Mutating a nanobody against a four helix bundle protein

The target is a four helix bundle protein from Bacteroidota: MRRVDFSAAAKAEKQMIDLSVQILQFTKNFSETKPGNYLRKRLLECGVAPVINLGEAMVAKEDKEHMLKISLCMKDLKETIALLKMAARGAVNTEPDDLKSASEKCRDVIVILTQASQD

The starting nanobody, numbered sequentially along its chain: QVQLQESGGGLVQAGGSLRLSCTASGRTDGIDFMGWFRQAPGKEREFVATVEWDDGDTDYADSVKGRFTISRDNAKNTVYLQMNSLKPEDTAVYYCAALVLSPDIPHGFNLYWGQGTQVTVSS

The two are predicted to dock like this:
């Protein structure tokens, strides 16, 4: 496992920001029920966490810390996929295509970071 | 270390049907999804259809909805694409894709591609 270079990080960051914008836009329409409010909160949190962890990874001096933060980015993105599946099956007032688009972007970013981390 | 083997491509007249198959072999634990993409001459590779491996949820490009059906056989690590009502616009190389958990990168995914199978639809 190797450090992610700045070019790959910039590509991942752009996609993470686009994902965050998508999540902000469609979570506004979530039903104001206990499940809808929970999923809105969790999705908004997960939409920011990967960007923060990527930023921390890129300033980490030790390779072990860098690699840990990169893996946390991917873990948060996988959790986002799970939350999007819950939103798809819950009555939370959202367009299925919006949820699928966000899930695809999560997977795309995980692939980018995986490829950039391989020796 | 995943190999994808496509089959089922060929030449067919417009309105006809073809069935593509793709079998994954090697380190196939942790498949997230499998699916199909296509690339026509002079065009970028485009999404056609996917199926999520655990729950069977499917997704289709608008251009193929109602005509193509994706299905899976988890026991055989195989995905199928039934292509009906084929049009000349469907002419392309069809690539199987699989997203698989990385054995080496925690929480990572590797994307694997097949070599492609030619589908040609004559007018």
């Amino acid at each position: 496992m190797r450090r992610v270079d700045f070019s790959a990080a910039a590509k991942a960051e752009k996609q993470m920001i686009d994902l965050s914008v998508q999540i902000l836009q469609f979570t506004k329409n979530f039903s104001e029920t206990k499940p809808g409010n929970y999923l809105r909160k969790r999705l908004l949190e997960c939409g920011v966490a990967p960007v923060i962890n990527l930023g921390e990874a890129m300033v980490a001096k030790e390779d072990k810390e860098h690699m840990l933060k990169i893996s946390l980015c991917m873990k948060d993105l996988k959790e986002t996929i799970a939350l999007l599946k819950m939103a798809a099956r819950g009555a939370v007032n959202t367009e299925p295509d919006d949820l699928k688009s966000a899930s695809e972007k999560c997977r795309d970013v995980i692939v980018i970071l995986t490829q950039a981390s391989q020796d | 270390q995943v190999q994808l083997q496509e089959s089922g491509g060929g030449l067919v007249q417009a309105g006809g049907s073809l069935r593509l198959s793709c079998t994954a072999s090697g380190r196939t634990d942790g498949i997230d999804f499998m699916g199909w993409f296509r690339q026509a001459p002079g065009k970028e590779r485009e999404f056609v259809a996917t199926v999520e491996w655990d729950d069977g949820d499917t997704d289709y490009a608008d251009s193929v909805k109602g005509r193509f059906t994706i299905s899976r056989d988890n026991a055989k690590n195989t995905v199928y694409l039934q292509m009906n009502s084929l049009k000349p616009e469907d002419t392309a190389v069809y690539y199987c894709a699989a997203l698989v958990l990385s054995p080496d990168i925690p929480h990572g995914f590797n994307l694997y591609w097949g070599q492609g199978t030619q589908v040609t639809v004559s007018s």

Every structure here is a computer prediction, and every outcome is calculated from the modelled interface rather than measured.

Q: What happens with valine in place of Asp32, in the binder's CDR1?

A: The modelled interface deteriorates sharply against the reference, the best design so far, which is here the starting nanobody. Asp32 forms a salt bridge with the target's Arg107, whereas the variant cannot be placed on the target with confidence. Valine has no charge to offer arginine, which probably explains the loss.

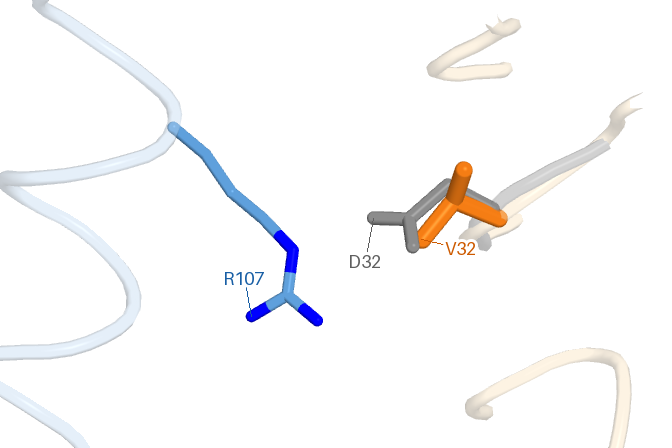
Valine (orange) in place of Asp32 (gray), with the target's Arg107 (blue). Here and below, any dashes link polar atoms that lie close in one sampled model; some don't hold up in repeat predictions, and the text doesn't count them.

Q: How does arginine in place of Ile105, in CDR3, compare?

A: Predicted binding is about the same, and the reference stays. Ile105 lies against the target's Met1, Met74, Thr114, Ser117 and Gln118, of which arginine keeps only Met1. Elsewhere, binder Asp57 gains a salt bridge to target Lys100 and binder Trp113 a hydrogen bond to target Gln115, while binder Asp59 nears the target's like-charged Glu104. Gains and losses may cancel.

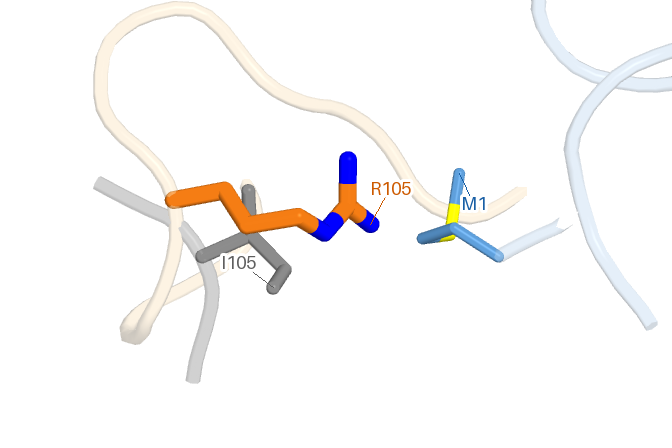
Arginine in place of Ile105, with the target's Met1.

Q: What does proline in place of Leu99, in CDR3, do?

A: It is strongly disfavored by the calculation. Leu99 rests against the target's Arg107, and with proline no reliable complex emerges. Proline has less reach and restricts the backbone, so it may both remove the contact and distort the loop.

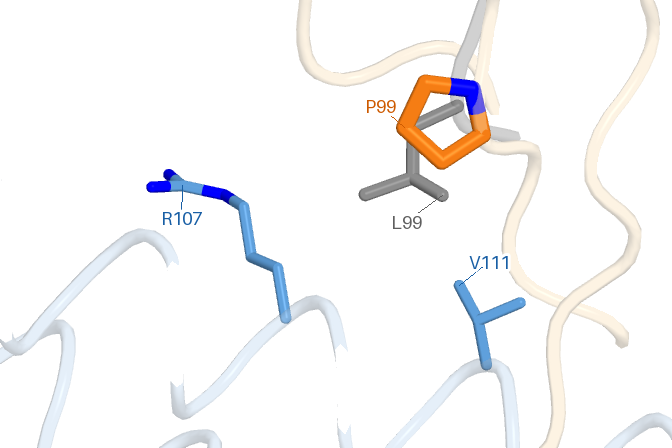
Proline in place of Leu99, with the target's Arg107 and Val111.

Q: How does tryptophan in place of Phe109, in CDR3, fare?

A: The modelled interaction gets weaker. Phe109 sits against the target's Lys78 and Ile110 and makes a backbone hydrogen bond to Thr114. Tryptophan keeps Lys78 and reaches Met74 but loses Ile110 and the hydrogen bond, and binder His107 leaves target Ser71. The larger ring seems to shift the loop.

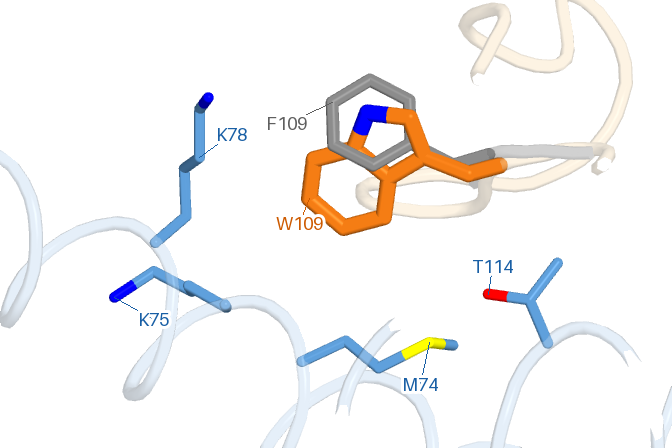
Tryptophan in place of Phe109, with the target's Met74, Lys75, Lys78 and Thr114.

Q: And leucine in place of Phe109?

A: This mutation is also predicted to impair binding. Leucine meets only the target's Met74, giving up Lys78, Ile110 and Thr114. Since both a larger and a smaller hydrophobic side chain fall short, the shape of the phenyl ring probably matters.

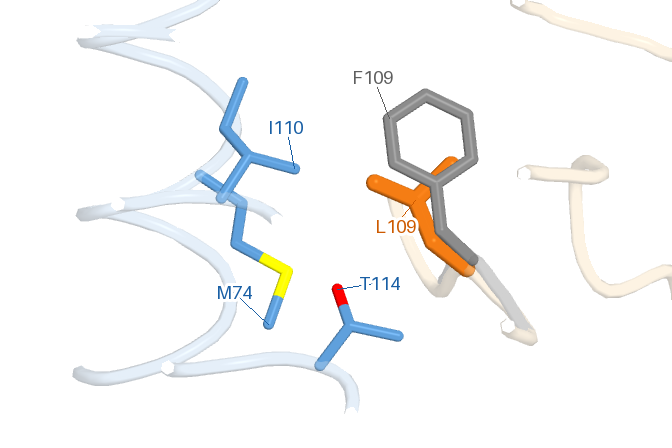
Leucine in place of Phe109, with the target's Met74, Ile110 and Thr114.

Q: What follows from threonine in place of Asn110, in CDR3?

A: The calculation has no real preference, so the reference stands. Asn110 hydrogen bonds to the target's Gln118, while threonine only grazes Gln118 and Thr114. Binder Trp113 gains its bond to target Gln115, perhaps compensating, although binder Phe33 and His107 lose contact with target Arg107 and Ser71, respectively.

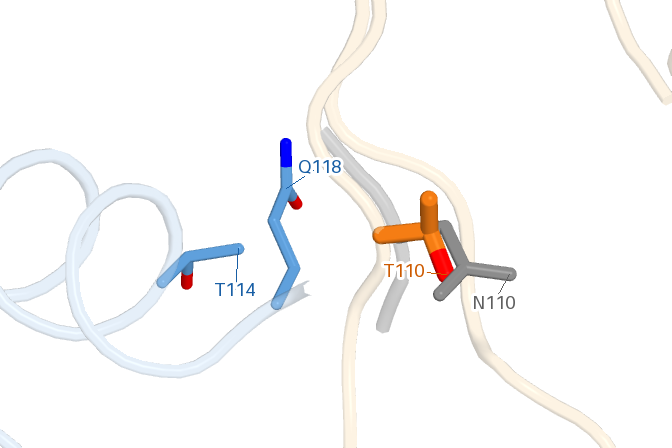
Threonine in place of Asn110, with the target's Thr114 and Gln118.

Q: What is the effect of phenylalanine in place of Asp32, in CDR1?

A: The variant is expected to be a far weaker binder. The charge that pairs with the target's Arg107 is gone, and no dependable binding arrangement is found. With valine failing similarly, the position appears to need a polar, probably acidic, side chain.

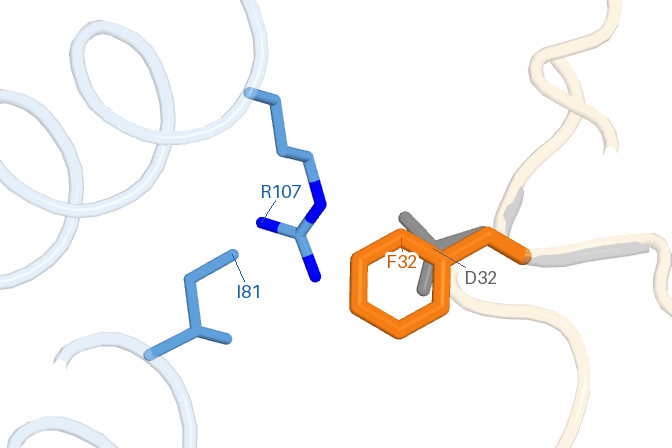
Phenylalanine in place of Asp32, with the target's Ile81 and Arg107.

Q: How about arginine in place of Leu101, in CDR3?

A: The modelled interface deteriorates severely, leaving the binder's placement uncertain. Leu101 only brushes the target's Lys78, so lost contact hardly explains this. A positive charge near that lysine may be repelled, or leucine may support the loop's own shape.

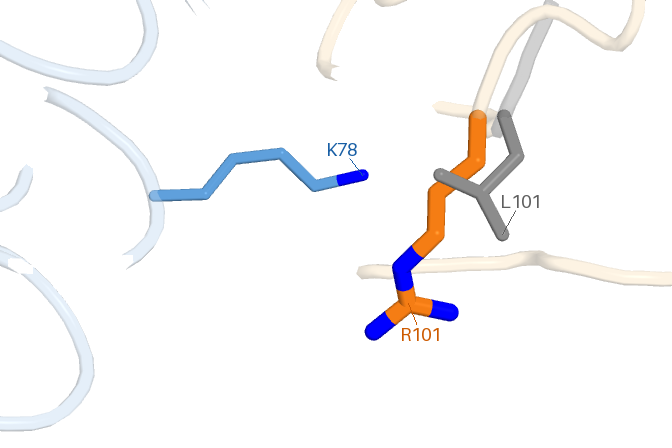
Arginine in place of Leu101, with the target's Lys78.

Q: What happens with aspartate in place of Phe109, in CDR3?

A: The modelled interaction gets much weaker, and no convincing complex forms. Aspartate could in principle pair with the target's Lys78, but it cannot cover Ile110 and the lysine's hydrocarbon stem as the ring does. This patch seems to reward nonpolar packing over charge matching.

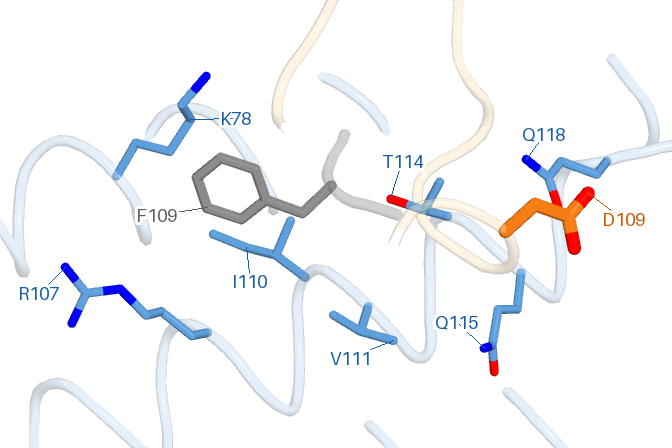
Aspartate in place of Phe109, with target residues including Lys78, Ile110 and Thr114.

Q: How does isoleucine in place of Leu99, in CDR3, compare?

A: It is predicted to impair binding greatly. Leucine's contact with the target's Arg107 gives way to a model with no trustworthy placement. Isoleucine is equally large but branches next to the backbone, so this result and the proline one suggest a strict requirement for shape.

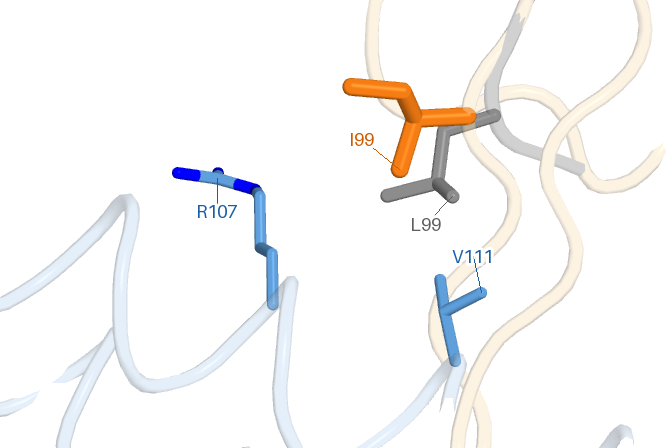
Isoleucine in place of Leu99, with the target's Arg107 and Val111.

Q: What does glutamate in place of Leu111, in CDR3, do?

A: The calculation heavily disfavors it and finds no assured position for the binder. The binder's Leu111 makes a hydrophobic contact with the target's Val111. A carboxylate there would probably have to shed water with no polar partner in return.

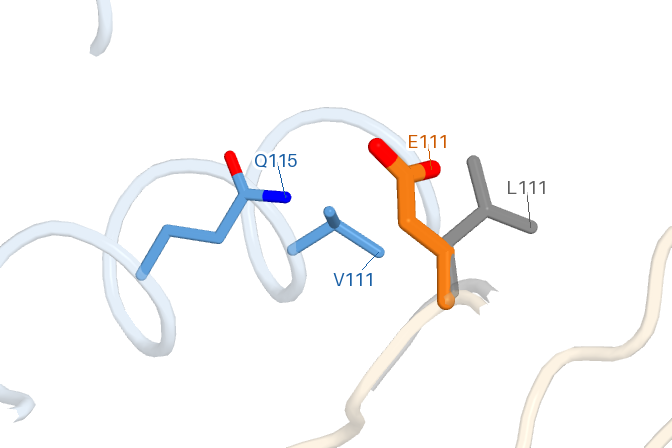
Glutamate in place of Leu111, with the target's Val111 and Gln115.

Q: And aspartate in place of Leu111?

A: Again, a far weaker binder is expected. No credible complex replaces the one in which leucine covers the target's Val111. Shortening the acid brings no rescue, which points to charge and lost hydrophobic surface as the likely problems.

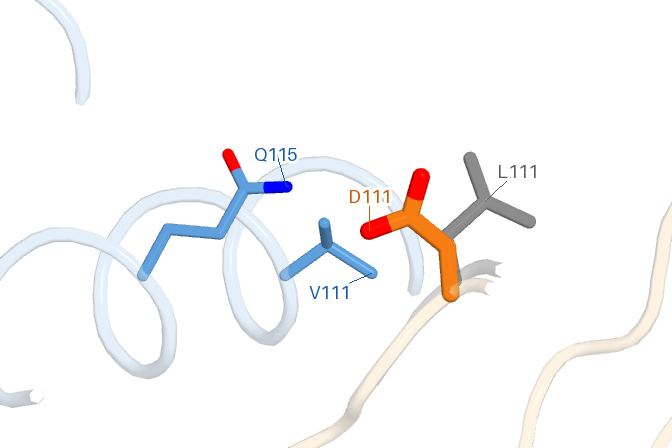
Aspartate in place of Leu111, with the target's Val111 and Gln115.

Q: What is the effect of aspartate in place of Glu52, in CDR2?

A: The modelled interface improves, and this variant becomes the reference. Both acids form salt bridges with the target's Lys85 and Arg107, but now binder Asp57 also pairs with target Lys100, and binder Trp113 bonds to target Gln115. The shorter side chain may seat the binder more snugly. Both added contacts also appear with arginine in place of Ile105, so they alone do not guarantee a gain.

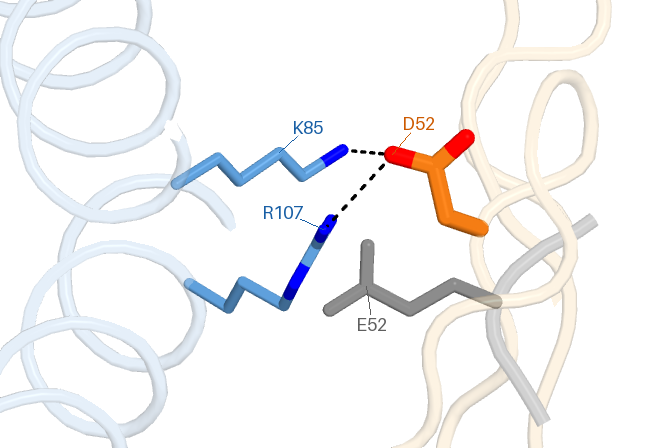
Aspartate in place of Glu52, with the target's Lys85 and Arg107.

Q: How does tyrosine in place of Asn110, in CDR3, fare?

A: The modelled interaction becomes far weaker. In the new reference Asn110 merely skims the target's Thr114 and Gln118, yet tyrosine leaves the complex unresolved. Given that threonine is tolerated in the starting design, the ring's bulk is a plausible cause.

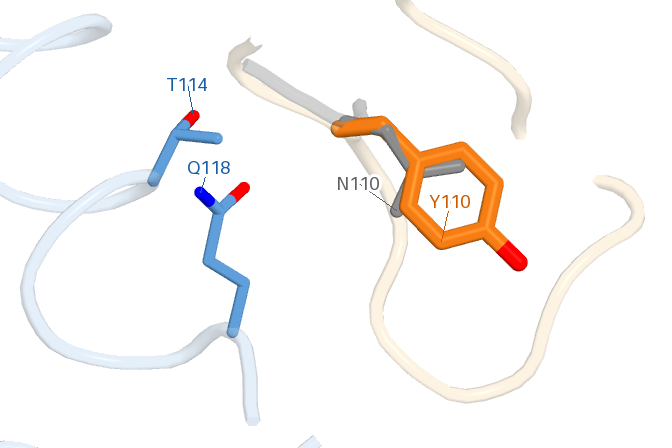
Tyrosine in place of Asn110, with the target's Thr114 and Gln118.

Q: What follows from asparagine in place of Ser102, in CDR3?

A: The mutation is favored by the calculation and joins Asp52 in the reference. Neither serine nor asparagine touches the target consistently, so the contacts do not explain the gain. An effect on loop conformation is possible.

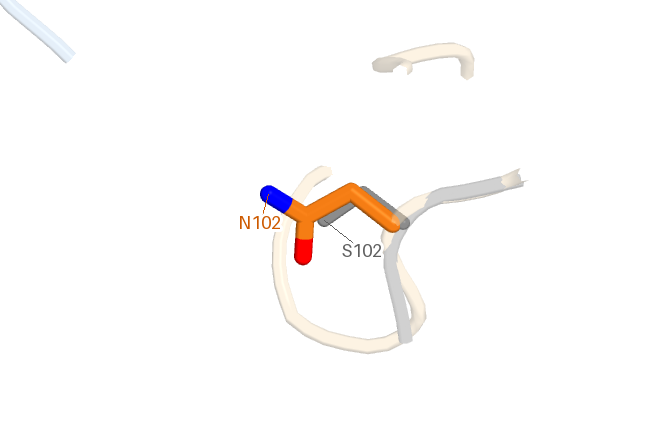
Asparagine in place of Ser102, with no target residue near enough to be drawn.

Q: What happens with methionine in place of Asp57, in CDR2?

A: The modelled interface deteriorates. Asp57 has a salt bridge with the target's Lys100, whereas methionine finds no lasting contact. The ion pair therefore seems to contribute, and aspartate is kept.

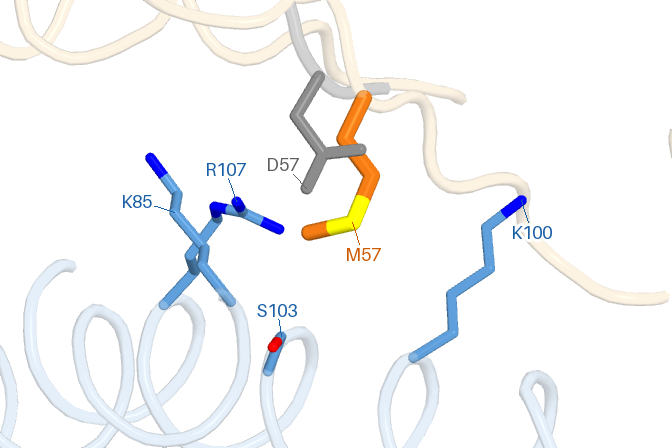
Methionine in place of Asp57, with the target's Lys85, Lys100, Ser103 and Arg107.

Q: How does leucine in place of Ile105, in CDR3, compare?

A: Computed binding is essentially unchanged, and isoleucine stays. In this reference Ile105 leans only on the target's Met1, and leucine does likewise. Branching appears to matter much less here than at binder position 99.

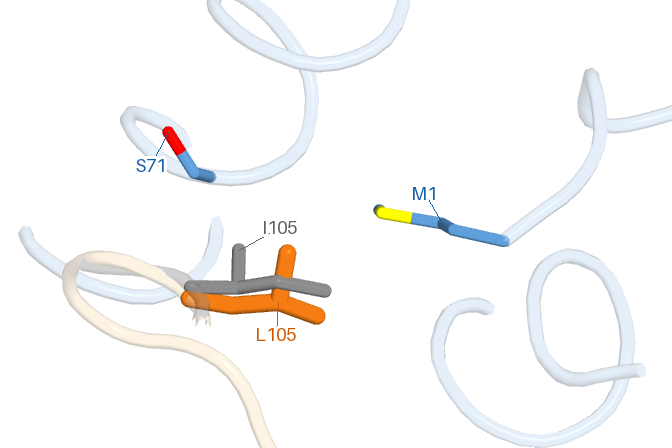
Leucine in place of Ile105, with the target's Met1 and Ser71.

Q: What does serine in place of Asp55, in CDR2, do?

A: It is predicted to impair binding and is not kept. The reference's Asp55 forms a salt bridge with the target's Lys85, which neutral serine scarcely reaches. The bridge from binder Asp57 to target Lys100 also disappears, suggesting that these ion pairs support one another.

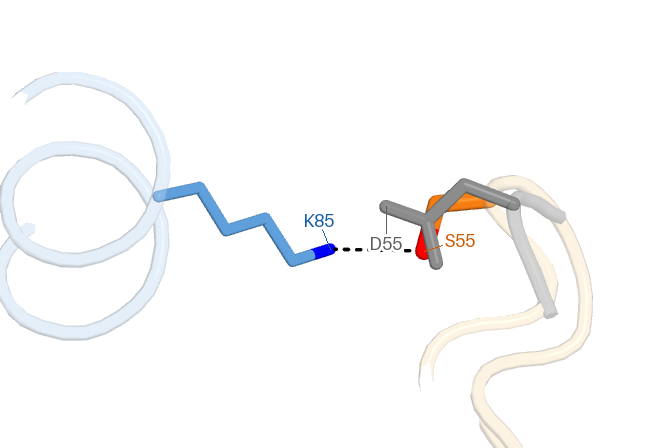
Serine in place of Asp55, with the target's Lys85.

The best design overall has aspartate in place of Glu52 and asparagine in place of Ser102, and is expected to be a far stronger binder than the starting nanobody.

Its sequence: QVQLQESGGGLVQAGGSLRLSCTASGRTDGIDFMGWFRQAPGKEREFVATVDWDDGDTDYADSVKGRFTISRDNAKNTVYLQMNSLKPEDTAVYYCAALVLNPDIPHGFNLYWGQGTQVTVSS

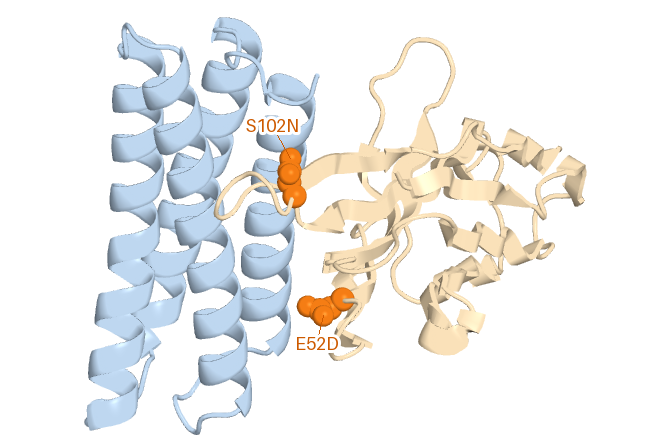
The final complex, with the target pale blue, the binder pale orange and the mutated side chains, Asp52 and Asn102, as orange spheres.

Against this target, the predictions favor acidic side chains facing its lysines and arginine. In the final model, binder Asp52 pairs with target Lys85 and Arg107, Asp55 with Lys85, Asp57 with Lys100 and Asp59 with Arg107. Binder Asp32 now pairs with target Lys78, and framework Glu44 with target Lys11.

They also favor closely fitting hydrophobic side chains in CDR3: binder Leu99 against target Ile110 and Thr114, Phe109 against Met74, Lys78 and Ile110, and Leu111 against Val111, Thr114 and Gln115. On the binder, position 105 is forgiving, position 110 accepts a small polar residue, and asparagine is preferred to serine at 102 for no evident reason. The calculations argue against removing the acids at 32, 55 or 57, reshaping Leu99 or Phe109, putting an acid at 109 or 111, and introducing arginine at 101 or a bulky ring at 110.